Side-chain edits in a minibinder against a DUF2262 protein

The target is the DUF2262 domain-containing protein from Negativicoccus succinicivorans.

Target sequence: MNWSYVEPGFITEKVLAGRPVLLTVEPFTEAEADAAQAYADEIWNWLVANRSHIDDIAPAIVSLKNAHWLEVNEEPATVEEILPQLQNVAAVYAQKNEGILIYYDVGDMFAGNSVVIMLSPEFQFRGIQIM

Starting binder sequence: SEKISLGDWKMLVRGTFIMKYVKIAKSKGLNKFDLKEVRELADEVYKNNADKIEGKTYPEAYIESKKILDEVMPKIKKIVEKLKARQ

In silico complex, binder last:
């Protein structure tokens, strides 16, 4: 993995399903590169192995869209409609011992913003935000 | 709708500002980054706006966050331009 130390953490680009993904982990000192790599590998391996876990969150994302994010005259979204969009991971940002953010590129579904899934350090779902 | 915690919002601001900064820098052909200024900006924005977020639901927090991000985007772009000038 090609790491760049950028105080106070490490940044790299990975590829998931043919798409580039920015991966940032912090905090680490430059001397802690091996620990940062191990942490990033843990997160990446989880993401690769658990791509379908977003399917369990999709109903909540649809509910958020339909409750607050419909344009005038826009038909309610469905889980079937959202699921293909949730394959497009754009970025992962993680703070050691605090949590993990996964940014999904969902086109115009949320007015051009990303769906952000917050996970605990143990990969348990904590919330959804639109940023 | 659940309320967003201030700790979670702080992390969201930092992660989002880093992502926006790196995306813009890459679009300008840069491949070496310095995150110090964008992270300091994110922390300043959190500190100055946490009172506007406290107690808000996720959709309410988005509305406020969008206003804040729109106001800050020129500053993020300026940080990218400073990075470009140094390379």
């Amino acid at each position: 993995m090609n790491w760049s130390y950028v105080e106070p953490g490490f940044i790299t680009e990975k590829v998931l399903a043919g798409r580039p993904v920015l991966l940032t982990v912090e905090p680490f000192t430059e001397a802690e590169a091996d620990a940062a790599q191990a942490y990033a590998d843990e997160i990446w391996n989880w993401l690769v192995a658990n791509r379908s876990h977003i399917d369990d969150i999709a109903p909540a994302i649809v509910s958020l869209k339909n409750a607050h994010w419909l344009e005038v005259n826009e038909e309610p979204a469905t889980v079937e409609e959202i699921l293909p969009q949730l394959q497009n991971v754009a970025a992962v940002y993680a703070q050691k011992n605090e949590g993990i953010l996964i940014y999904y590129d969902v086109g115009d579904m949320f007015a051009g913003n990303s769906v952000v899934i917050m996970l605990s350090p143990e990969f348990q779902f904590r919330g959804i935000q639109i940023m | 709708s659940e309320k967003i915690s201030l700790g979670d919002w702080k992390m969201l601001v930092r992660g989002t500002f880093i992502m926006k900064y790196v995306k813009i820098a890459k679009s300008k052909g840069l491949n070496k980054f310095d995150l110090k200024e964008v992270r300091e900006l994110a922390d300043e924005v959190y500190k100055n706006n946490a009172d506007k977020i406290e107690g808000k639901t996720y959709p309410e927090a988005y509305i406020e966050s969008k206003k804040i991000l729109d106001e800050v985007m020129p500053k993020i772009k300026k940080i990218v331009e400073k990075l470009k000038a140094r390379q």

All structures and outcomes described here are computed rather than measured, so real binding may differ.

The first round tries S1Q, and as a result of this edit, predicted affinity holds. The binder's first residue lies in a loop, and neither serine nor glutamine keeps in contact with the target. The starting sequence remains the best design so far.

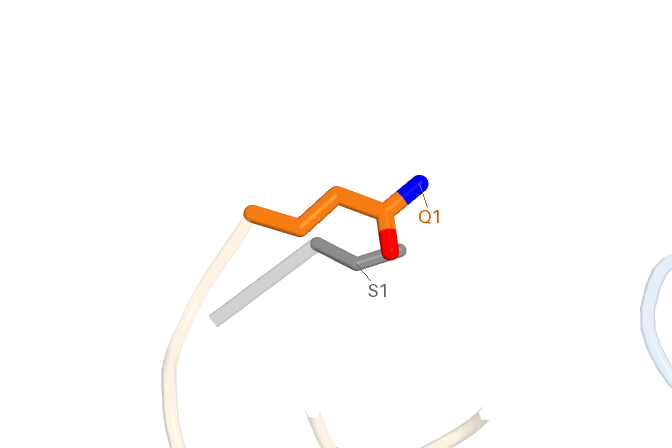
S1Q is shown with the old binder laid onto the new pose, the old side chain gray and the new one orange; target residues, blue in close-ups, are too distant to appear. Only one of the repeated predictions is pictured each time, with dashes for its possible hydrogen bonds; the text follows the consensus of the predictions, so the two can differ.

If we introduce M11L in the binder's first helix, we can expect steady binding. Methionine rests against target Y93, Q95, E98, G99 and L101, and leucine reaches the same residues. One hydrophobic side chain seems to stand in for the other, and the edit is not kept.

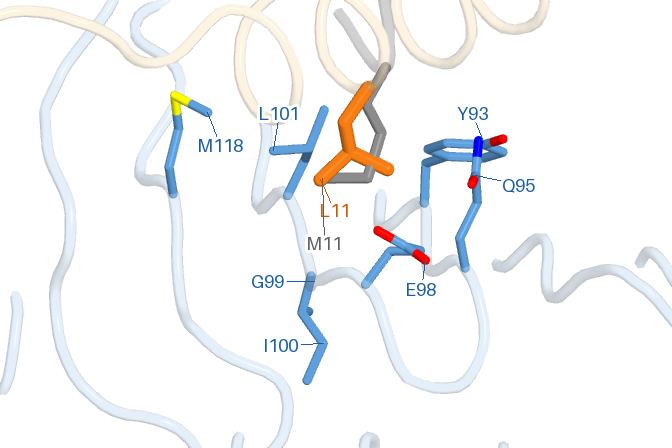
M11L is shown with target Y93, Q95, E98, G99 and L101.

Per the model, M11V probably does not alter affinity for the target. The shorter valine still meets target Y93 and L101 but gives up Q95, E98 and G99, which suggests that methionine's longer reach adds little. The binder keeps M11.

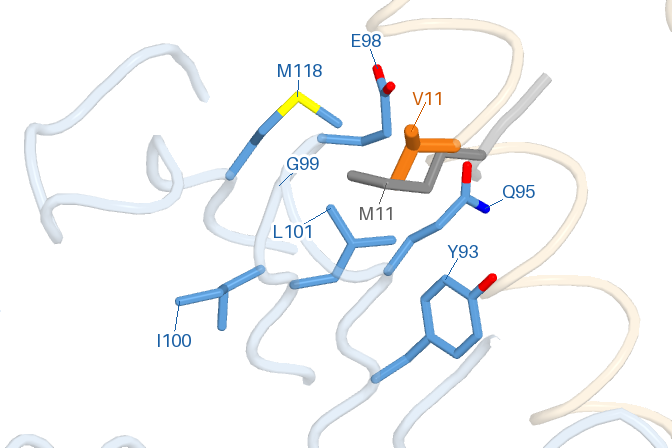
M11V is shown beside target Y93, Q95, E98, G99 and L101.

Predicted binding with T16I worsens sharply. In the first helix, binder T16 hydrogen bonds to target Y103 through both its backbone and its side chain, and lies against target M131. Isoleucine keeps the backbone bond and touches both residues, but it has no hydroxyl for the side-chain bond. Farther away, binder Y58 loses its contact with target G127 and its backbone hydrogen bond to target Q129. The missing hydroxyl and added bulk probably disturb how the binder sits, and the edit is rejected.

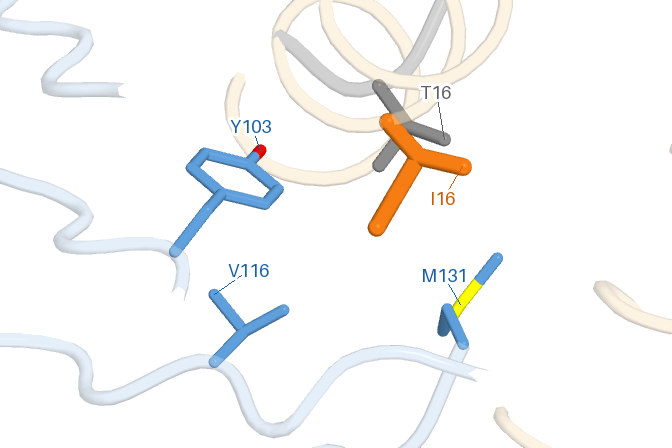
T16I is shown with target Y103, V116 and M131.

In terms of modelled binding, M11G is a step backward from the best design so far. Without a side chain, the position only grazes target Y93, Q95, L101 and Y103. Lost packing may contribute, as may the flexibility of glycine, which tends to destabilize a helix. M11 stays.

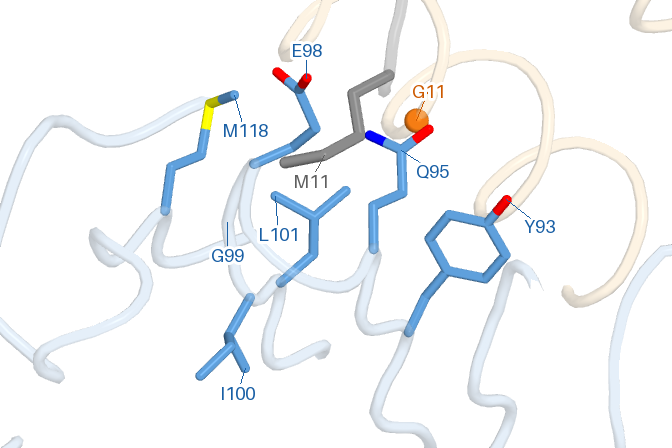
M11G is shown near target Y93, Q95, E98 and L101.

As a result of M11S, computed affinity is about unchanged, and the edit is not adopted. Serine makes only glancing contact with target Y93, Q95, E98 and L101, so it gives up methionine's packing much as glycine does. Lost packing alone therefore explains the glycine result poorly, and backbone flexibility becomes the likelier cause.

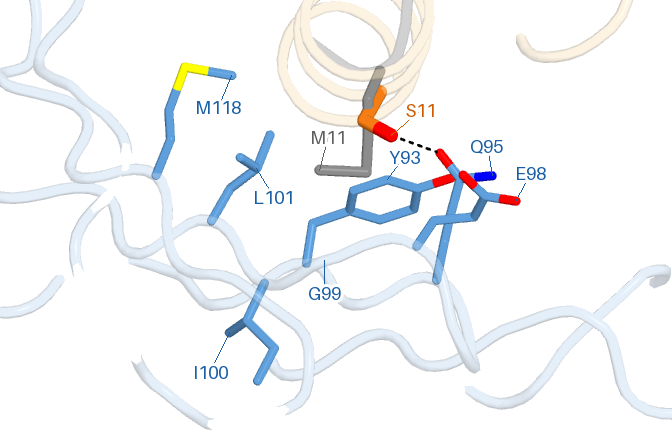
M11S is shown with target Y93, Q95, E98 and L101.

If we introduce G15F, the prediction is looser binding. Binder G15, in the first helix, lies just within reach of target Y93 and Y103. Phenylalanine presses against target E26, Y93, Q95 and L101, while binder V22 loses touch with target L22. The ring may prop the helix away from the target's strands, so that its new contacts cost more than they return. G15 is retained.

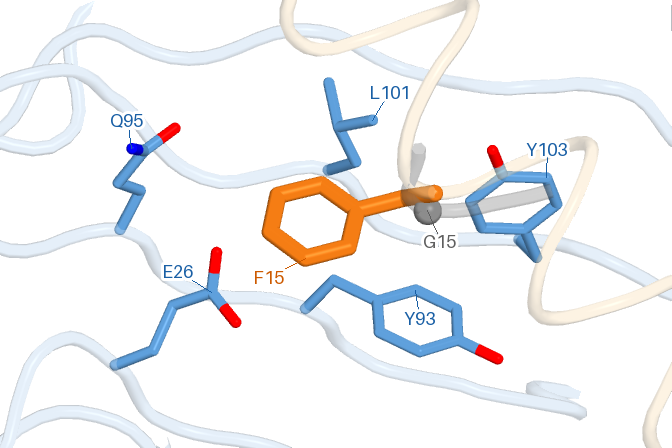
G15F is shown among target E26, Y93, Q95, L101 and Y103.

Per the model, K26H probably leaves affinity where it is. Binder K26, farther along the first helix, forms a salt bridge with target E13, which the shorter, mostly neutral histidine hardly reaches. Binder S65 also loses contact with target M131. The salt bridge appears to contribute little, and the edit is set aside.

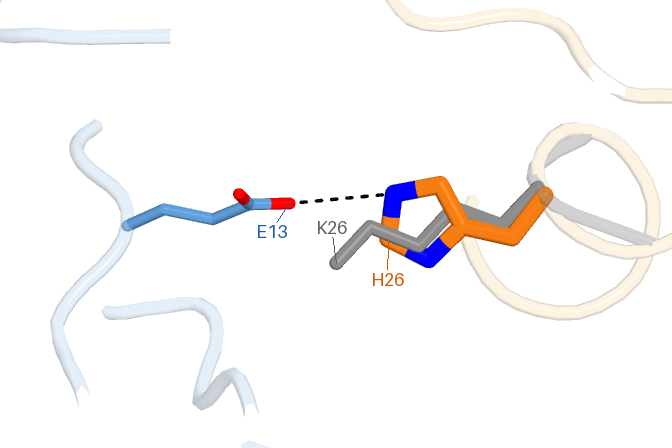
K26H is shown with target E13, the old binder laid onto the new pose.

Predicted binding with Y62S improves. In the third helix, binder Y62 lies against target W69 and I130 and hydrogen bonds to target N113, whereas serine keeps only the contact with I130. The gains appear elsewhere: binder I4 meets target Q129, binder L35 meets target I11, and binder K23 hydrogen bonds to the backbone of target A90. Removing the bulky ring plausibly lets the whole binder settle into a better fit. The Y62S variant becomes the best design so far, and its edit is carried forward.

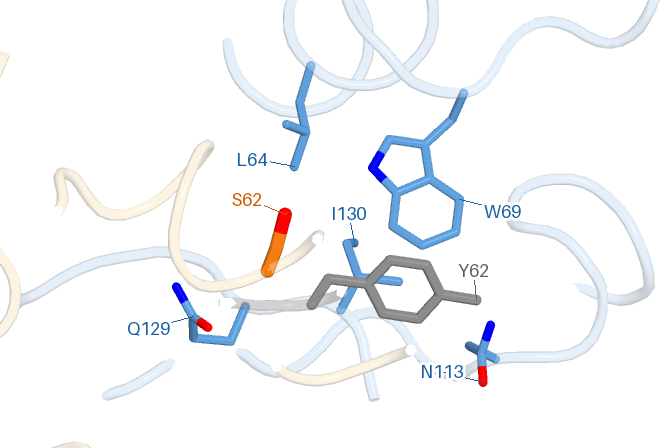
Y62S is shown with target L64, W69, N113, Q129 and I130.

In terms of predicted binding, P59R is a step down from the best design so far. Binder P59, in the third helix, touches target L64, and arginine reaches both L64 and H68 on that target helix. Binder K20 gains a hydrogen bond to the backbone of target M131, while binder K23 loses its bond to target A90. These contacts do not clearly explain the decline, though a compact, rigid proline may suit this spot better than a long, charged side chain. P59 stays.

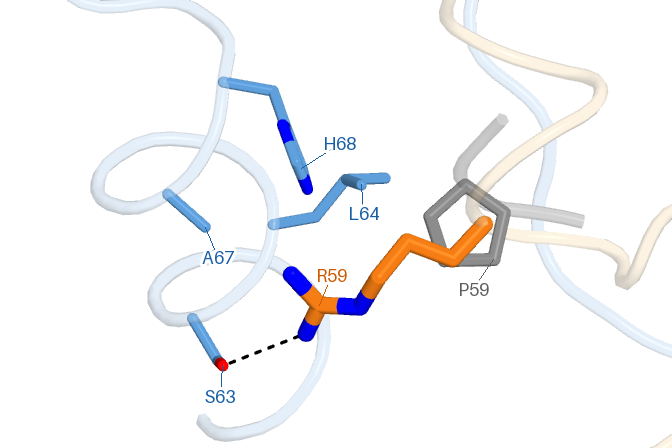
P59R is shown beside target S63, L64, A67 and H68.

As a result of R14P, affinity is expected to hold. Binder R14, in the first helix, forms a salt bridge with target E26, while proline simply rests on target Y93. Nearby, binder L12 gains contact with target L101 and M118 and a backbone hydrogen bond to target Y103, whereas binder K23 and L35 let go of target A90 and I11, respectively. Proline usually strains a helix, so the gains at L12 may be offsetting a cost. The edit is not kept.

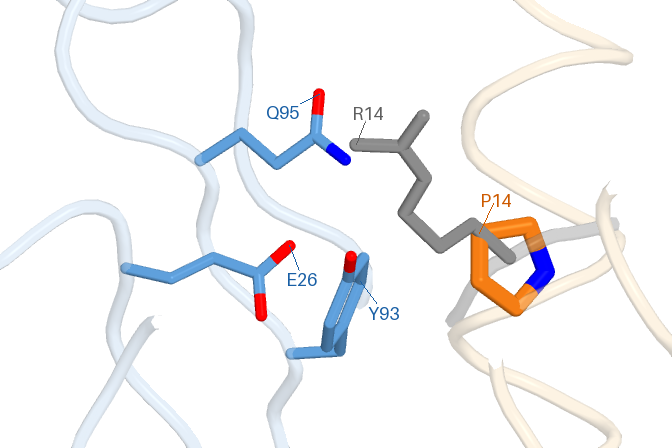
R14P is shown with target E26, Y93 and Q95.

If we introduce I18L, the model gives steady binding. Binder I18, in the first helix, sits against target Y93, while the differently branched leucine only brushes target T24 and Y93. Among other shifts, the salt bridge from binder R14 to target E26 disappears, again suggesting that it is dispensable. I18 is retained.

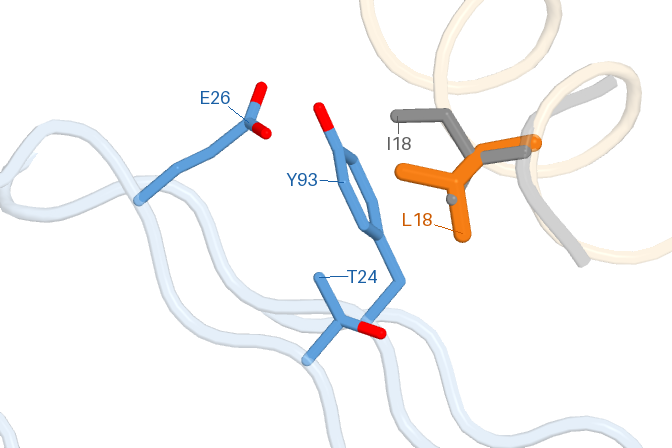
I18L is shown near target T24, E26 and Y93.

Per the model, M11E probably makes no difference to affinity. Glutamate keeps methionine's contacts with target Y93, Q95, G99 and L101, drops the one with E98, and adds a hydrogen bond to the backbone of Q95. The site evidently accommodates even a charged side chain, but the edit is not carried forward.

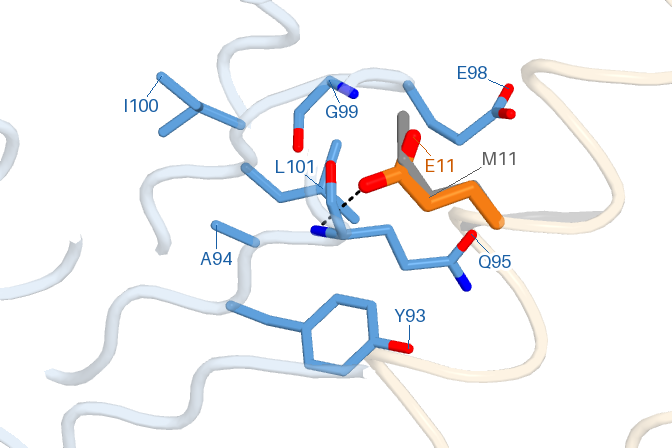
M11E is shown with target Y93, Q95, E98, G99 and L101.

Modelled binding with V22I holds. Binder V22, in the first helix, touches target L22, and isoleucine's extra carbon extends this hydrophobic contact to target I11. Binder L35 loses its own contact with I11, so the change may amount to an even trade. V22 stays.

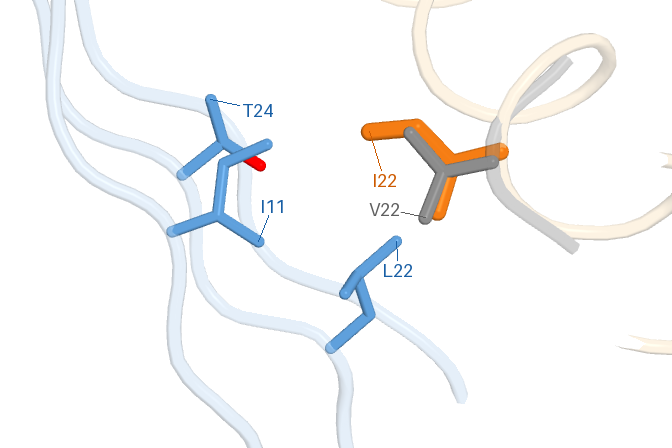
V22I is shown beside target I11, L22 and T24.

In terms of computed binding, L35Y is neither a gain nor a loss relative to the best design so far. Binder L35, in the second helix, covers target V6 and I11, and tyrosine covers these along with target S4. Binder L12 also gains the contacts seen with R14P. There seems to be room for a ring here but no reward for it, and the edit is set aside.

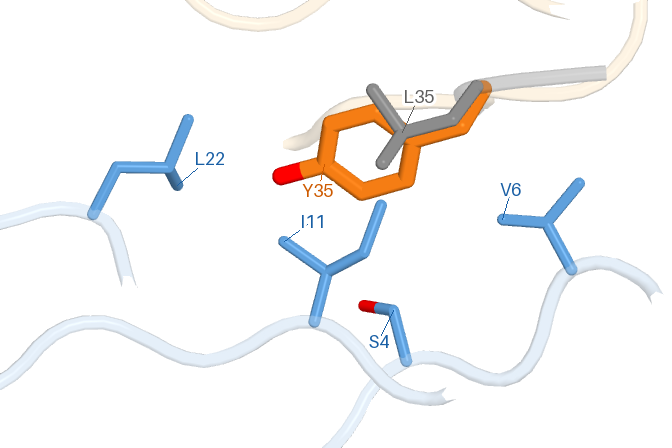
L35Y is shown with target S4, V6, I11 and L22, the old binder laid onto the new pose.

As a result of K66V, predicted affinity increases. In the third helix, binder K66 touches only target W69, whereas valine nestles against target W69, N113 and I130. A turn away, binder S62 now hydrogen bonds to target Q129 and the backbone of target I130, and elsewhere binder I4 reaches target M118. A compact, uncharged side chain probably suits the tryptophan and isoleucine better than lysine does, and may help position S62. K66V joins Y62S in the best design so far.

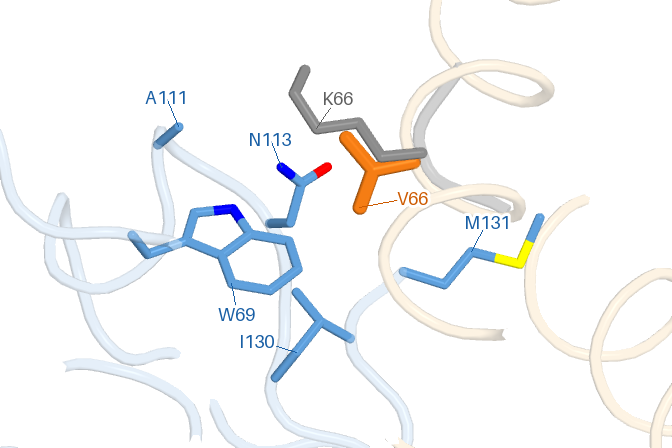
K66V is shown with target W69, N113, I130 and M131.

If we introduce Y58Q, we can expect binding to stay level. Binder Y58, in the third helix, spreads over target M118, R126, G127 and Q129 and hydrogen bonds to the backbone of R126. Glutamine gives these up, but keeps the bond from its own backbone to target Q129 and adds a side-chain bond to the same residue. The backbone of binder S62 bonds to Q129 as well. Polar contacts may be making up for the lost ring, and Y58 is retained.

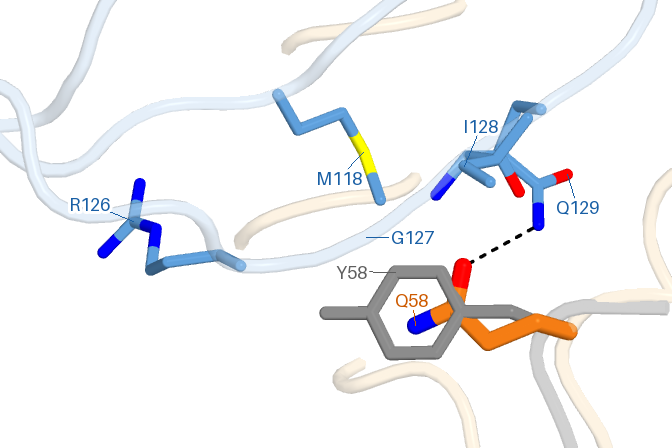
Y58Q is shown beside target M118, R126, G127, I128 and Q129.

Per the model, L69R probably does not shift affinity. Binder L69, in the third helix, leans on target M131. Arginine preserves that contact and adds hydrogen bonds to target N113 and the backbone of M131. The cost of immobilizing a flexible, charged side chain and stripping away its water may cancel their benefit, and the edit is not kept.

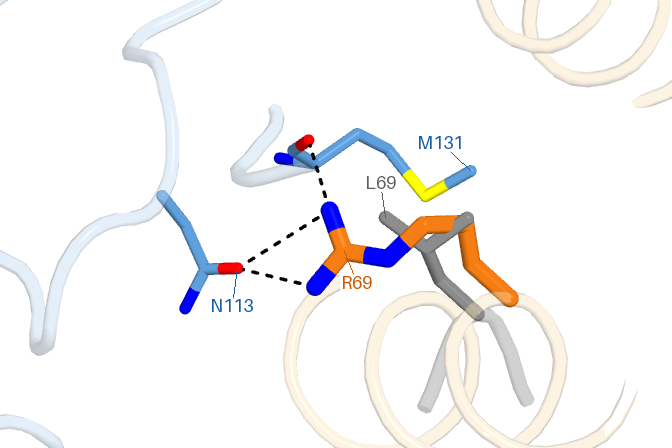
L69R is shown with target N113 and M131.

The best design overall carries Y62S+K66V. It is predicted to bind far better than the starting design, and its interface is modelled with confidence.

Final binder sequence: SEKISLGDWKMLVRGTFIMKYVKIAKSKGLNKFDLKEVRELADEVYKNNADKIEGKTYPEASIESVKILDEVMPKIKKIVEKLKARQ

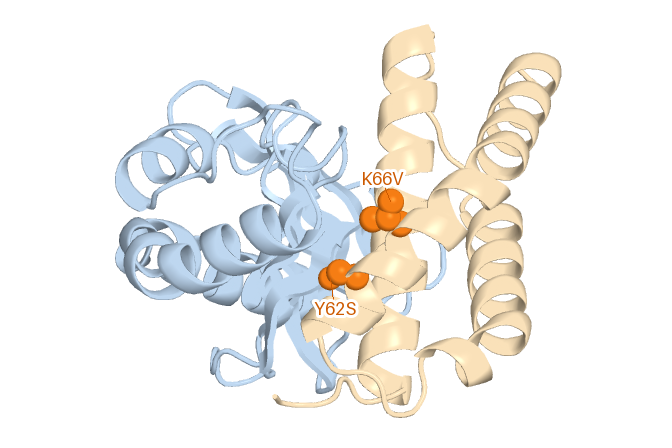
The whole final complex is shown with the target pale blue, the binder pale orange and the side chains changed by Y62S+K66V as orange spheres.

The predictions favor a binder whose first helix lies close against the target's strands. Binder position 16 is the most sensitive of those tried, preferring threonine, which hydrogen bonds to target Y103, over isoleucine. Beside it, position 15 does better with glycine than with a large ring. Binder D8, L12, M19 and R39 also contact the target, though no round tests them. On the binder's third helix, the favored side chains are compact: proline at 59 against target L64, a small polar serine at 62 bonding to target Q129 and I130, and a hydrophobic valine at 66 against target W69 and I130.

The predictions are more permissive at binder positions 14, 18, 22, 26, 35, 58 and 69, each of which accepts the alternative tried, and at 11, which accepts everything tried except glycine. Added contacts at these sites bring no predicted gain. What the predictions suggest avoiding is glycine at 11, added hydrophobic bulk at 15 or 16, arginine at 59, a bulky ring at 62 and a long, charged side chain at 66.